# Designing an antibody Fv against an Orientia TPR repeat protein

The target is a tetratricopeptide repeat (TPR) family protein from Orientia tsutsugamushi, and the sequence used here may be a single domain of it. The site spans helical surfaces, their neighbouring loops and the C-terminal tail.

Target sequence: MKGVCLGKLGQFQKAIKNFDLAIKYKPDLAVSYVYKGVCLDELGQRKEALENFDLAIKYDPNNGTLYKF

Starting Fv: VH: QVQLVQSGAEVKKPGASVKVSCKASGYSFTTSVFHWVRQAPGQGLEWMGRILPSKGVTKYAPRLQDRVTMTRDTSTSTVYMELSSLRSEDTAVYYCARTAQVYHGESVYWGQGTTVTVSS VL: DVVMTQSPLSLPVTLGQPASISCKSSQSLLDDFGNQALNWFQQRPGQSPRRLIYEASNRASGVPDRFSGSGSGTDFTLKISRVEAEDVGVYYCMQSYSDTPTFGQGTRLEIK

Modelled complex:
């Protein structure tokens, strides 16, 4: 969803909760972990962001969003 | 302090292969993404591909995918780029570049470049 | 492939004067996170490139504030407010929207 992680801190936290629900229903869907990781990174939670990026790589090793130059 | 040190200059004949190394120090090797970019004399930059060293996952530029192979050795913190079936058009400076494994493209650390000359 | 087109290709500038470089992409660079996936690199003579600007307008660490980037969608601009001697070199835009990044042709900045 375009712009999900844009905006103020409250919007990032709401987006994370939505991605947590998506993960609950489809725990191997890489894109959920990508978007959650980006939102966490925007909130300054780097360690948690990296954990989600590792899971995204696990479920889709060719996800270009994580490997951007 | 992140440093990328590349192997020395190479002179090759058409049809040969070249393997360029890029040794990383001063930062976590497995949380980085390594890219290879080349630049022919007097020309612009061309992205060749990238490797994620933690998993060895690669993506190559479509123009080069038949001839380029990127690998890594985690025990020496080194990535490699091998280009086969060399042509005179492959004469270039080959750069490795490192970015963090994150969505945001912040600092890029570059190797010093490796000159590869392909001549008949 | 996303085609990146720079203008001008040669930019002679008087020391202390502003410089402006245009970069146009063949498609929008607005990504799913609302960022413009457009980057500017500088390559000084005899040196490796370095990133100046990421996400169209964010200066990379250590880049002087006389460099600024702007633009959205397909049209982007790099500006140098006051050109200094060390700014001589070639400037490249690069899109990081797709899995296969592509560079513009480069703009050679020279002191006239």
């Amino acid at each position: 969803m375009k712009g999900v992680c844009l905006g103020k801190l409250g919007q990032f936290q709401k987006a994370i909760k939505n991605f947590d629900l998506a993960i609950k229903y489809k725990p191997d869907l890489a894109v959920s972990y990508v978007y959650k990781g980006v939102c966490l990174d925007e909130l300054g939670q780097r360690k948690e962001a990296l954990e989600n990026f590792d899971l995204a790589i696990k479920y889709d090793p060719n996800n270009g969003t994580l490997y951007k130059f | 302090q992140v440093q990328l040190v590349q192997s020395g200059a190479e002179v090759k004949k058409p049809g040969a292969s070249v393997k360029v190394s890029c040794k990383a120090s001063g930062y976590s090797f497995t949380t980085s993404v390594f890219h290879w970019v080349r630049q022919a004399p007097g020309q612009g930059l061309e992205w060749m591909g990238r490797i994620l060293p933690s998993k060895g996952v690669t993506k190559y530029a479509p123009r080069l995918q038949d001839r380029v192979t990127m690998t890594r050795d985690t025990s020496t913190s080194t990535v490699y780029m091998e280009l086969s079936s060399l042509r005179s058009e492959d004469t270039a400076v080959y750069y490795c570049a490192r970015t963090a494994q994150v969505y945001h493209g912040e600092s890029v650390y570059w190797g010093q470049g490796t000159t590869v000359t392909v001549s008949s | 492939d996303v085609v990146m087109t720079q203008s001008p290709l040669s930019l002679p500038v008087t020391l202390g004067q502003p410089a402006s470089i245009s970069c146009k992409s063949s498609q929008s660079l607005l990504d799913d996170f609302g960022n413009q996936a457009l980057n500017w690199f500088q390559q000084r003579p005899g040196q490796s490139p370095r990133r100046l600007i990421y996400e169209a307008s964010n200066r990379a660490s250590g880049v002087p504030d006389r460099f600024s980037g702007s633009g959205s969608g397909t049209d982007f601009t790099l500006k140098i407010s006051r050109v200094e001697a060390e700014d001589v070199g070639v400037y490249y835009c690069m899109q990081s929207y797709s899995d296969t990044p592509t560079f513009g042709q480069g703009t050679r900045l020279e002191i006239k």

Binder residues carry H: for the heavy chain or L: for the light chain, and unprefixed residues belong to the target. Numbering is sequential along each chain and follows no antibody scheme. Every structure and binding effect described here is computed rather than measured.

In the starting model, both chains surround the target's terminal Phe69, CDR-H1 and CDR-H2 meet Tyr67, and CDR-L1 lies against Tyr35 and Val38. Each mutant is built on and compared with the current lead, initially the starting Fv.

## CDR-H3 near Leu66

H:Gln101Val replaces a CDR-H3 glutamine that only grazes Leu66. Computed against the current lead, the swap is about flat for binding and is not kept. Valine merely brushes Phe53 and Leu66, while H:Tyr103 loses its contact with Val38 and H:Val108 with Phe69. The short side chain probably buries too little surface to help.

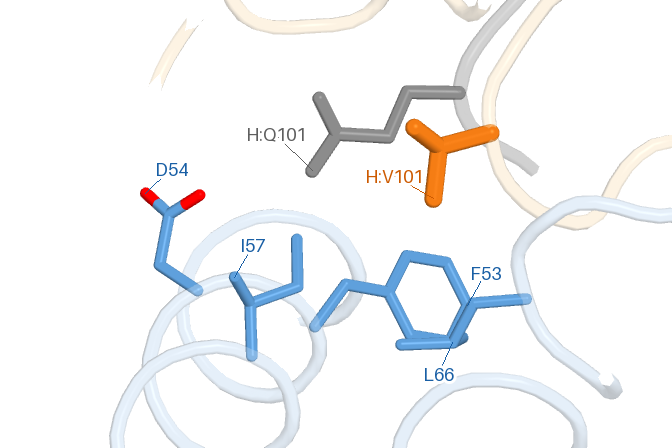
H:Gln101Val near Phe53, Ile57 and Leu66, with the old side chain gray, the new one orange and target residues blue. Dashes in these pictures mark polar contacts in a single prediction; a bond that most other predictions lack is treated as absent in the text.

H:Gln101Met puts a longer, flexible hydrophobe in place of the same glutamine beside Leu66. The predicted interaction is neither clearly stronger nor weaker, so the current lead stands. Methionine reaches Ile57, and H:Thr31 meets Leu50. Together with the valine result, this suggests that hydrophobicity alone earns little here.

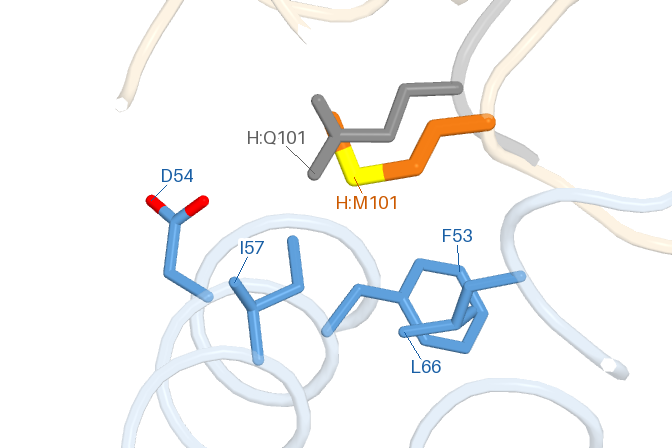
H:Gln101Met with target Phe53, Asp54, Ile57 and Leu66.

## CDR-H2 along Ile57 and Tyr67

H:Thr58Leu changes a CDR-H2 threonine in marginal contact with Asn62. The binder carrying it roughly matches the current lead in predicted binding, and the swap is dropped. Leucine rests on Tyr67, and L:Arg51 gains a hydrogen bond to the Phe69 backbone. The contacts do not explain why these additions bring no benefit.

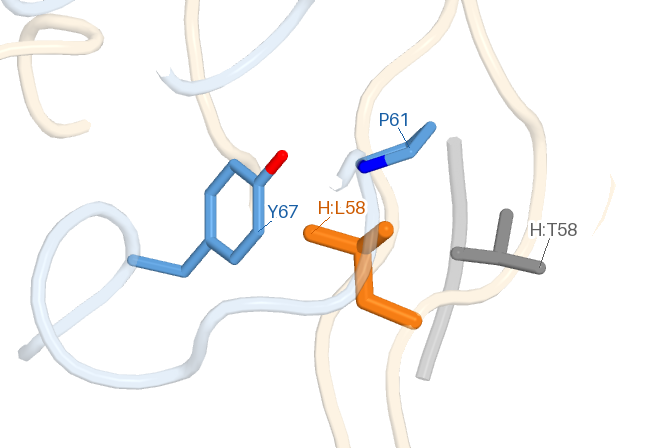
H:Thr58Leu with target Pro61 and Tyr67.

H:Leu52Phe + H:Ser54Lys alters the same loop, where the leucine lies against Tyr67 and the serine has no stable target contact. Predicted binding is greatly improved, and this mutant becomes the current lead. Phenylalanine spans Ile57 and Tyr67, lysine forms a salt bridge with Asp54, and H:Val57 also reaches Tyr67. Broader nonpolar packing and charge pairing plausibly outweigh a new like-charge approach between L:Glu55 and Glu42, though neither swap can be credited separately.

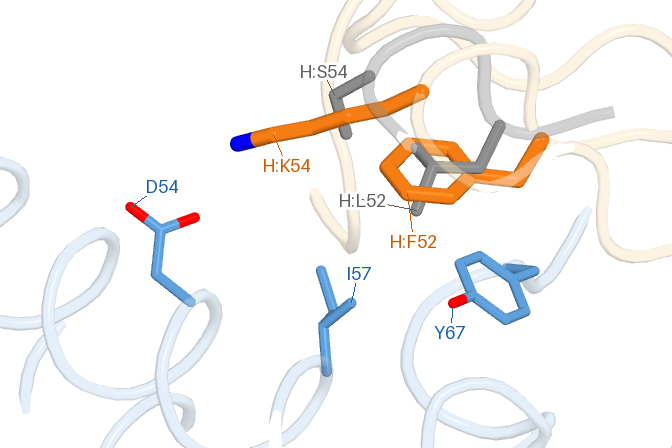
H:Leu52Phe + H:Ser54Lys with target Asp54, Ile57 and Tyr67.

## The Phe69 pocket and the Tyr35 helix

H:His35Ile + H:Arg50Phe replaces the CDR-H1 histidine against Phe69 and the CDR-H2 arginine against Tyr67. The modelled interaction loses strength against the current lead, and the pair is set aside. Both new residues keep those partners, but Phe69 loses H:Val37, H:Trp47 and L:Pro101 while gaining L:Phe41. The terminal ring may sit less well in the altered pocket.

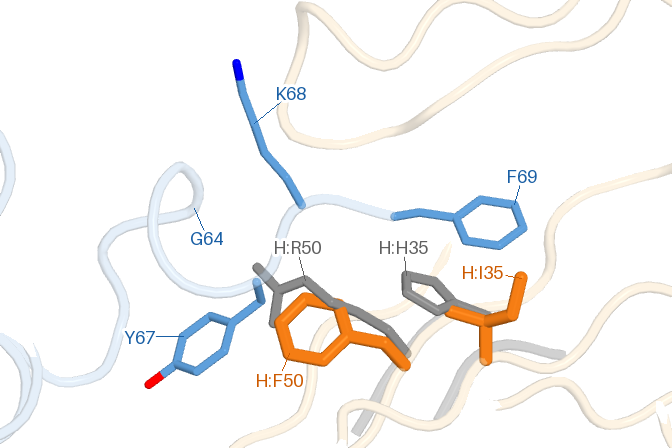
H:His35Ile + H:Arg50Phe with target Gly64, Tyr67, Lys68 and Phe69.

H:His35Phe + L:Tyr97Ala changes that histidine beside Phe69 along with a CDR-L3 tyrosine whose backbone hydrogen-bonds to Lys68. The pair severely compromises predicted affinity and is not kept. The model cannot place the binder reliably, so there are no new contacts to read. A crowded pocket or a less well supported CDR-L3 could be responsible.

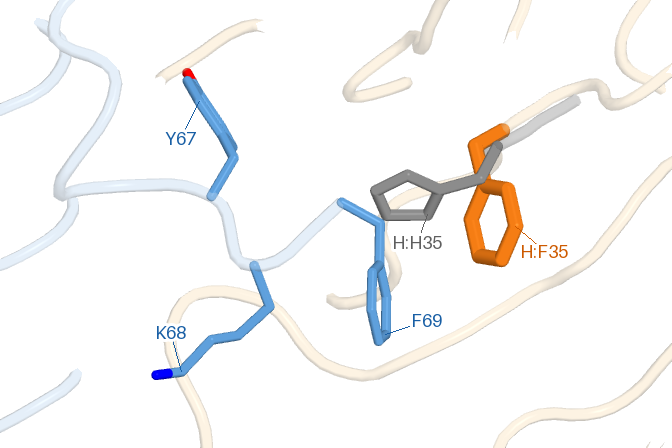
H:His35Phe with target Tyr67, Lys68 and Phe69.

L:Phe33Tyr + L:Asn35Arg lies in CDR-L1, where the phenylalanine covers Tyr35 and Val38 and the asparagine just reaches Glu42. The computed outcome is negative for binding, and the current lead stays. Tyrosine extends the packing to Val34 and Thr65, and arginine forms salt bridges with Asp41 and Glu42, while L:Asp32 loses Val4. These mostly richer contacts do not explain the decline, although stripping water from the new polar groups may cost more than they return.

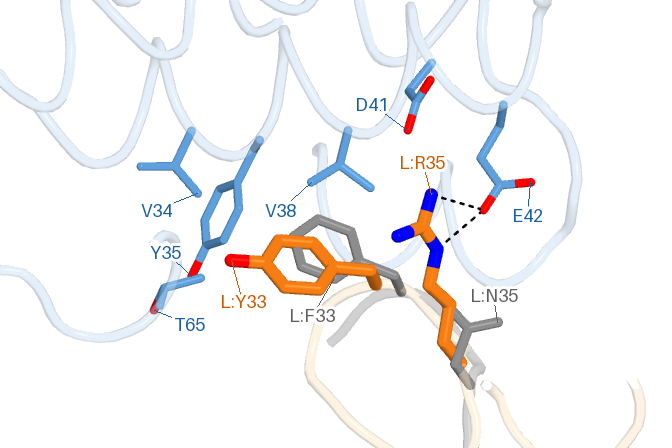
L:Phe33Tyr + L:Asn35Arg with target Val34, Tyr35, Val38, Asp41, Glu42 and Thr65.

L:Phe33Ile + L:Met94Ile replaces the same ring over Tyr35 and Val38 and a CDR-L3 methionine lining the Phe69 pocket. Relative to the current lead, the predicted interaction is weaker, so both swaps are dropped. L:Ile33 touches Val4 and Tyr35 but not Val38, and L:Ile94 still meets Phe69. Elsewhere, H:Val57 lets go of Tyr67, H:Val108 of Phe69 and L:Asp32 of Val4. Beta-branched isoleucine may fit poorly at either position or both.

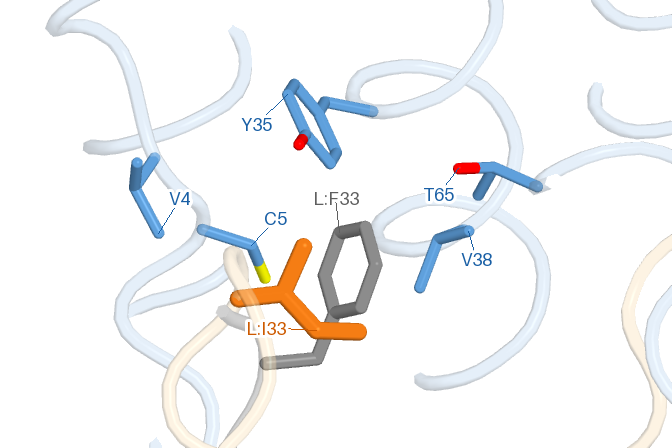
L:Phe33Ile with target Val4, Cys5, Tyr35, Val38 and Thr65.

H:His35Met changes only the histidine against Phe69. This mutant falls far short of the current lead in predicted binding and is discarded. No dependable pose emerges. Since isoleucine and phenylalanine here also belong to weaker mutants, histidine's compact, polar ring may shape the pocket in a way that nonpolar side chains cannot.

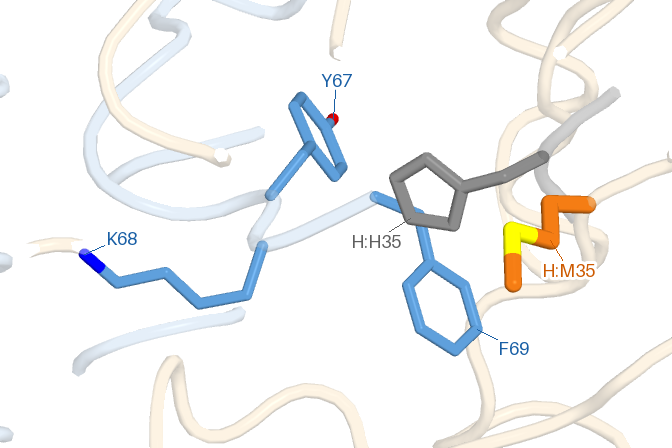
H:His35Met with target Tyr67, Lys68 and Phe69.

## Aromatic contacts at Ile57 and Val38

H:Phe52Trp enlarges the CDR-H2 ring spanning Ile57 and Tyr67. Predicted binding is weakened relative to the current lead, so phenylalanine stays. Tryptophan keeps both partners, but H:Lys55 loses Ile57. The larger indole may displace its neighbour without reaching useful new surface.

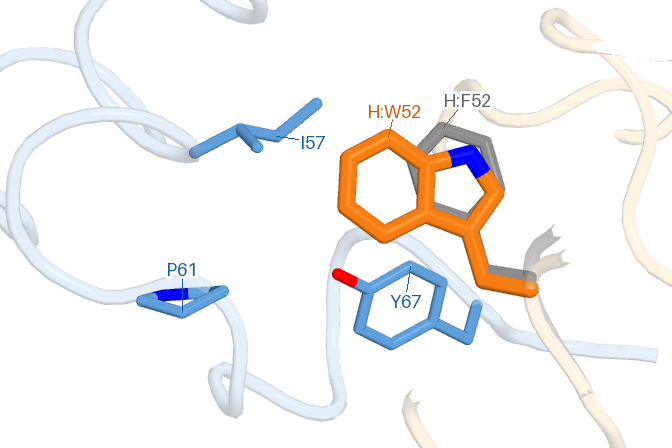
H:Phe52Trp with target Ile57, Pro61 and Tyr67.

H:Tyr103Ile + L:Asp32Thr replaces a CDR-H3 tyrosine resting on Val38 and a CDR-L1 aspartate that touches Val4 and hydrogen-bonds to Tyr35. The modelled interaction loses strength, leaving the current lead in place. Isoleucine retains Val38, but threonine only skims Val4 and Tyr35. The missing hydrogen bond is a plausible cause, though losing the aromatic ring may also matter.

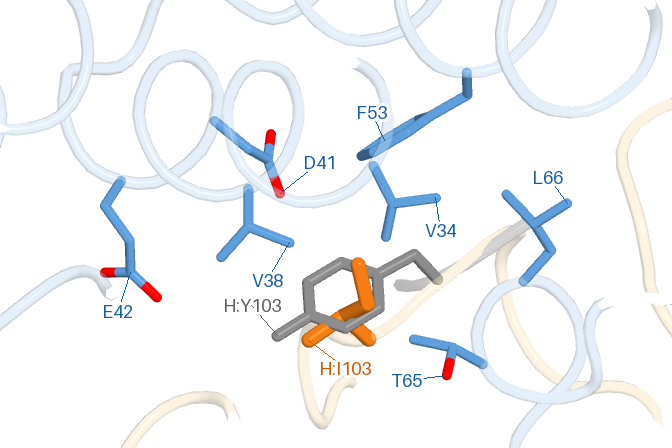
H:Tyr103Ile with target residues including Val34, Val38, Phe53 and Leu66.

## The CDR3 loops between Arg46 and the tail

H:Gln101Glu + H:Gly105Asn alters CDR-H3, where the glutamine now grazes Arg46 and the glycine has no persistent contact. The pair boosts predicted affinity and becomes the current lead. Glutamate forms a salt bridge with Arg46, while asparagine lies against Phe69 and hydrogen-bonds to the backbone of Lys68 and Phe69. H:Val102 gains Tyr67, although H:Thr99 loses Phe69 and L:Asp32 loses Val4. Charge pairing may offer what valine and methionine at H:101 do not, but the asparagine could equally account for the gain.

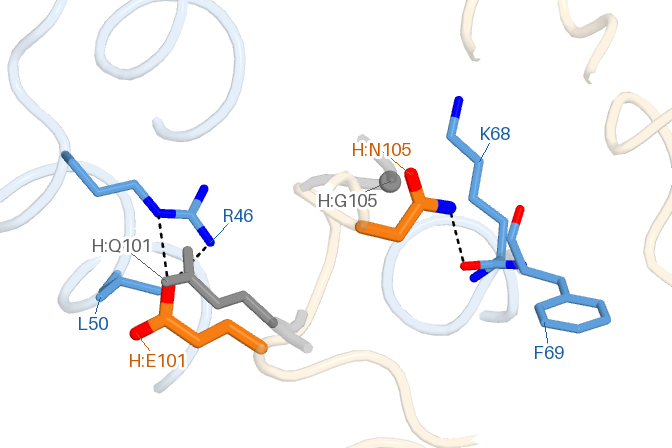
H:Gln101Glu + H:Gly105Asn with target Arg46, Leu50, Lys68 and Phe69.

L:Ser96Met lengthens a CDR-L3 residue that lightly touches Lys68 and Phe69. Computed against the current lead, it is negative for binding and is not kept. Methionine packs against both residues, and L:Asn39 gains a hydrogen bond to the Phe69 backbone. The contacts leave the loss unexplained, though extra bulk may strain the fit around the tail.

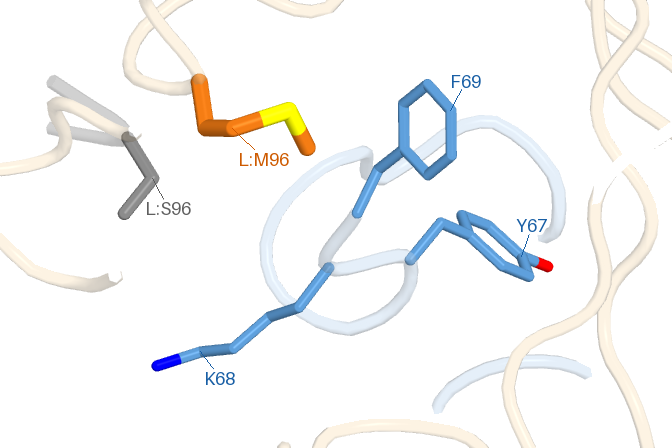
L:Ser96Met with target Tyr67, Lys68 and Phe69.

L:Pro101Ser replaces a CDR-L3 proline that lines the Phe69 pocket. It makes the predicted interaction stronger and joins the current lead. Serine still contacts Phe69, and H:Glu101 now also rests on Leu50. Releasing proline's backbone constraint may let the loops settle more favorably against the target.

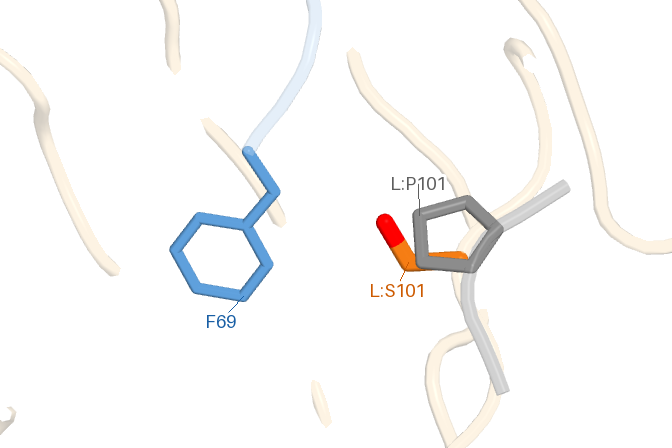
L:Pro101Ser with target Phe69.

H:Tyr103Phe + L:Asp99Ala removes a hydroxyl from CDR-H3 and a carboxylate from CDR-L3. In the current lead, the tyrosine contacts Val38, Phe53 and Leu66, and its backbone hydrogen-bonds to Arg46 and the Leu66 backbone. The aspartate lies against Gly64. This mutant underperforms the current lead by a wide margin in predicted binding and is rejected.

The pose shifts, leaving phenylalanine with only Val38 and placing alanine against Asn62. H:Glu101 loses both its Arg46 salt bridge and Leu50, and H:Lys55 loses Pro61, while L:Phe41 gains Phe69. Either deleted polar group may help hold the binder's orientation.

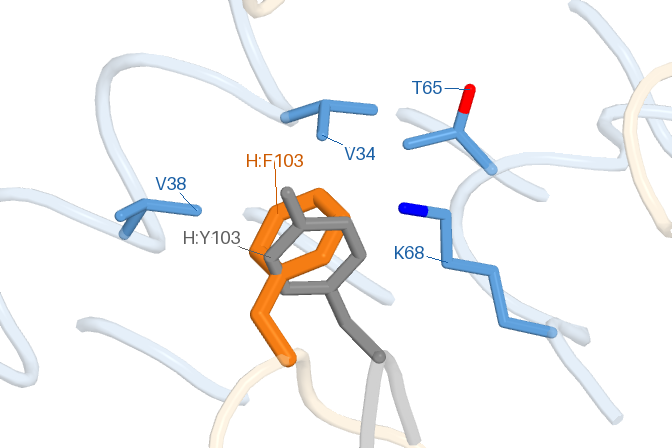
H:Tyr103Phe with target Val34, Val38, Thr65 and Lys68, the old binder overlaid on the new pose.

## The interface as a whole

The best design carries H:Leu52Phe + H:Ser54Lys + H:Gln101Glu + H:Gly105Asn + L:Pro101Ser. Its predicted binding is far better than that of the starting Fv, and its interface is modelled with confidence.

Final Fv: VH: QVQLVQSGAEVKKPGASVKVSCKASGYSFTTSVFHWVRQAPGQGLEWMGRIFPKKGVTKYAPRLQDRVTMTRDTSTSTVYMELSSLRSEDTAVYYCARTAEVYHNESVYWGQGTTVTVSS VL: DVVMTQSPLSLPVTLGQPASISCKSSQSLLDDFGNQALNWFQQRPGQSPRRLIYEASNRASGVPDRFSGSGSGTDFTLKISRVEAEDVGVYYCMQSYSDTSTFGQGTRLEIK

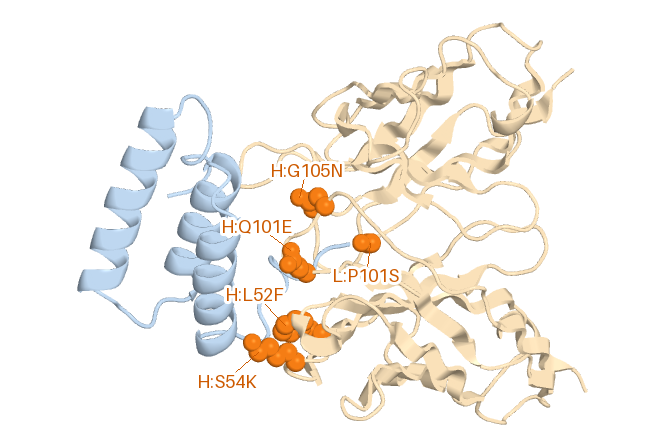
The whole final complex, with the target pale blue, the binder pale orange and side chains that differ from the start as orange spheres.

The predictions favor enclosing Phe69 between the two chains, in a largely nonpolar pocket formed by H:Trp47, H:Ala97, H:Val108, H:Trp110 and L:Met94. Around that ring, single swaps support histidine at H:35 and a small serine at both L:96 and L:101. Tyr67 is held by H:Val33, H:Arg50, H:Phe52 and H:Val57, with phenylalanine preferred to tryptophan at H:52.

Along the helices, the favored design lays H:Val102 and H:Tyr103 against Phe53 and nearby Leu66, keeps L:Phe33 over Tyr35 and Val38, and offers Tyr35 a hydrogen bond acceptor in L:Asp32. An acidic H:101 complements Arg46. H:Lys54 and H:Asn105 come from favorable pairs of swaps, but their contacts are not evident in the final model, so their individual value is uncertain.

The predictions argue against nonpolar replacements for H:His35, added bulk at L:96, and removing the polar groups of H:Tyr103 and L:Asp99 together. Extra contacts alone are a poor guide, since several mutants add them with no predicted gain. What the models favor is side chains sized to the surfaces around Phe69 and Tyr67, with the surrounding polar interactions preserved.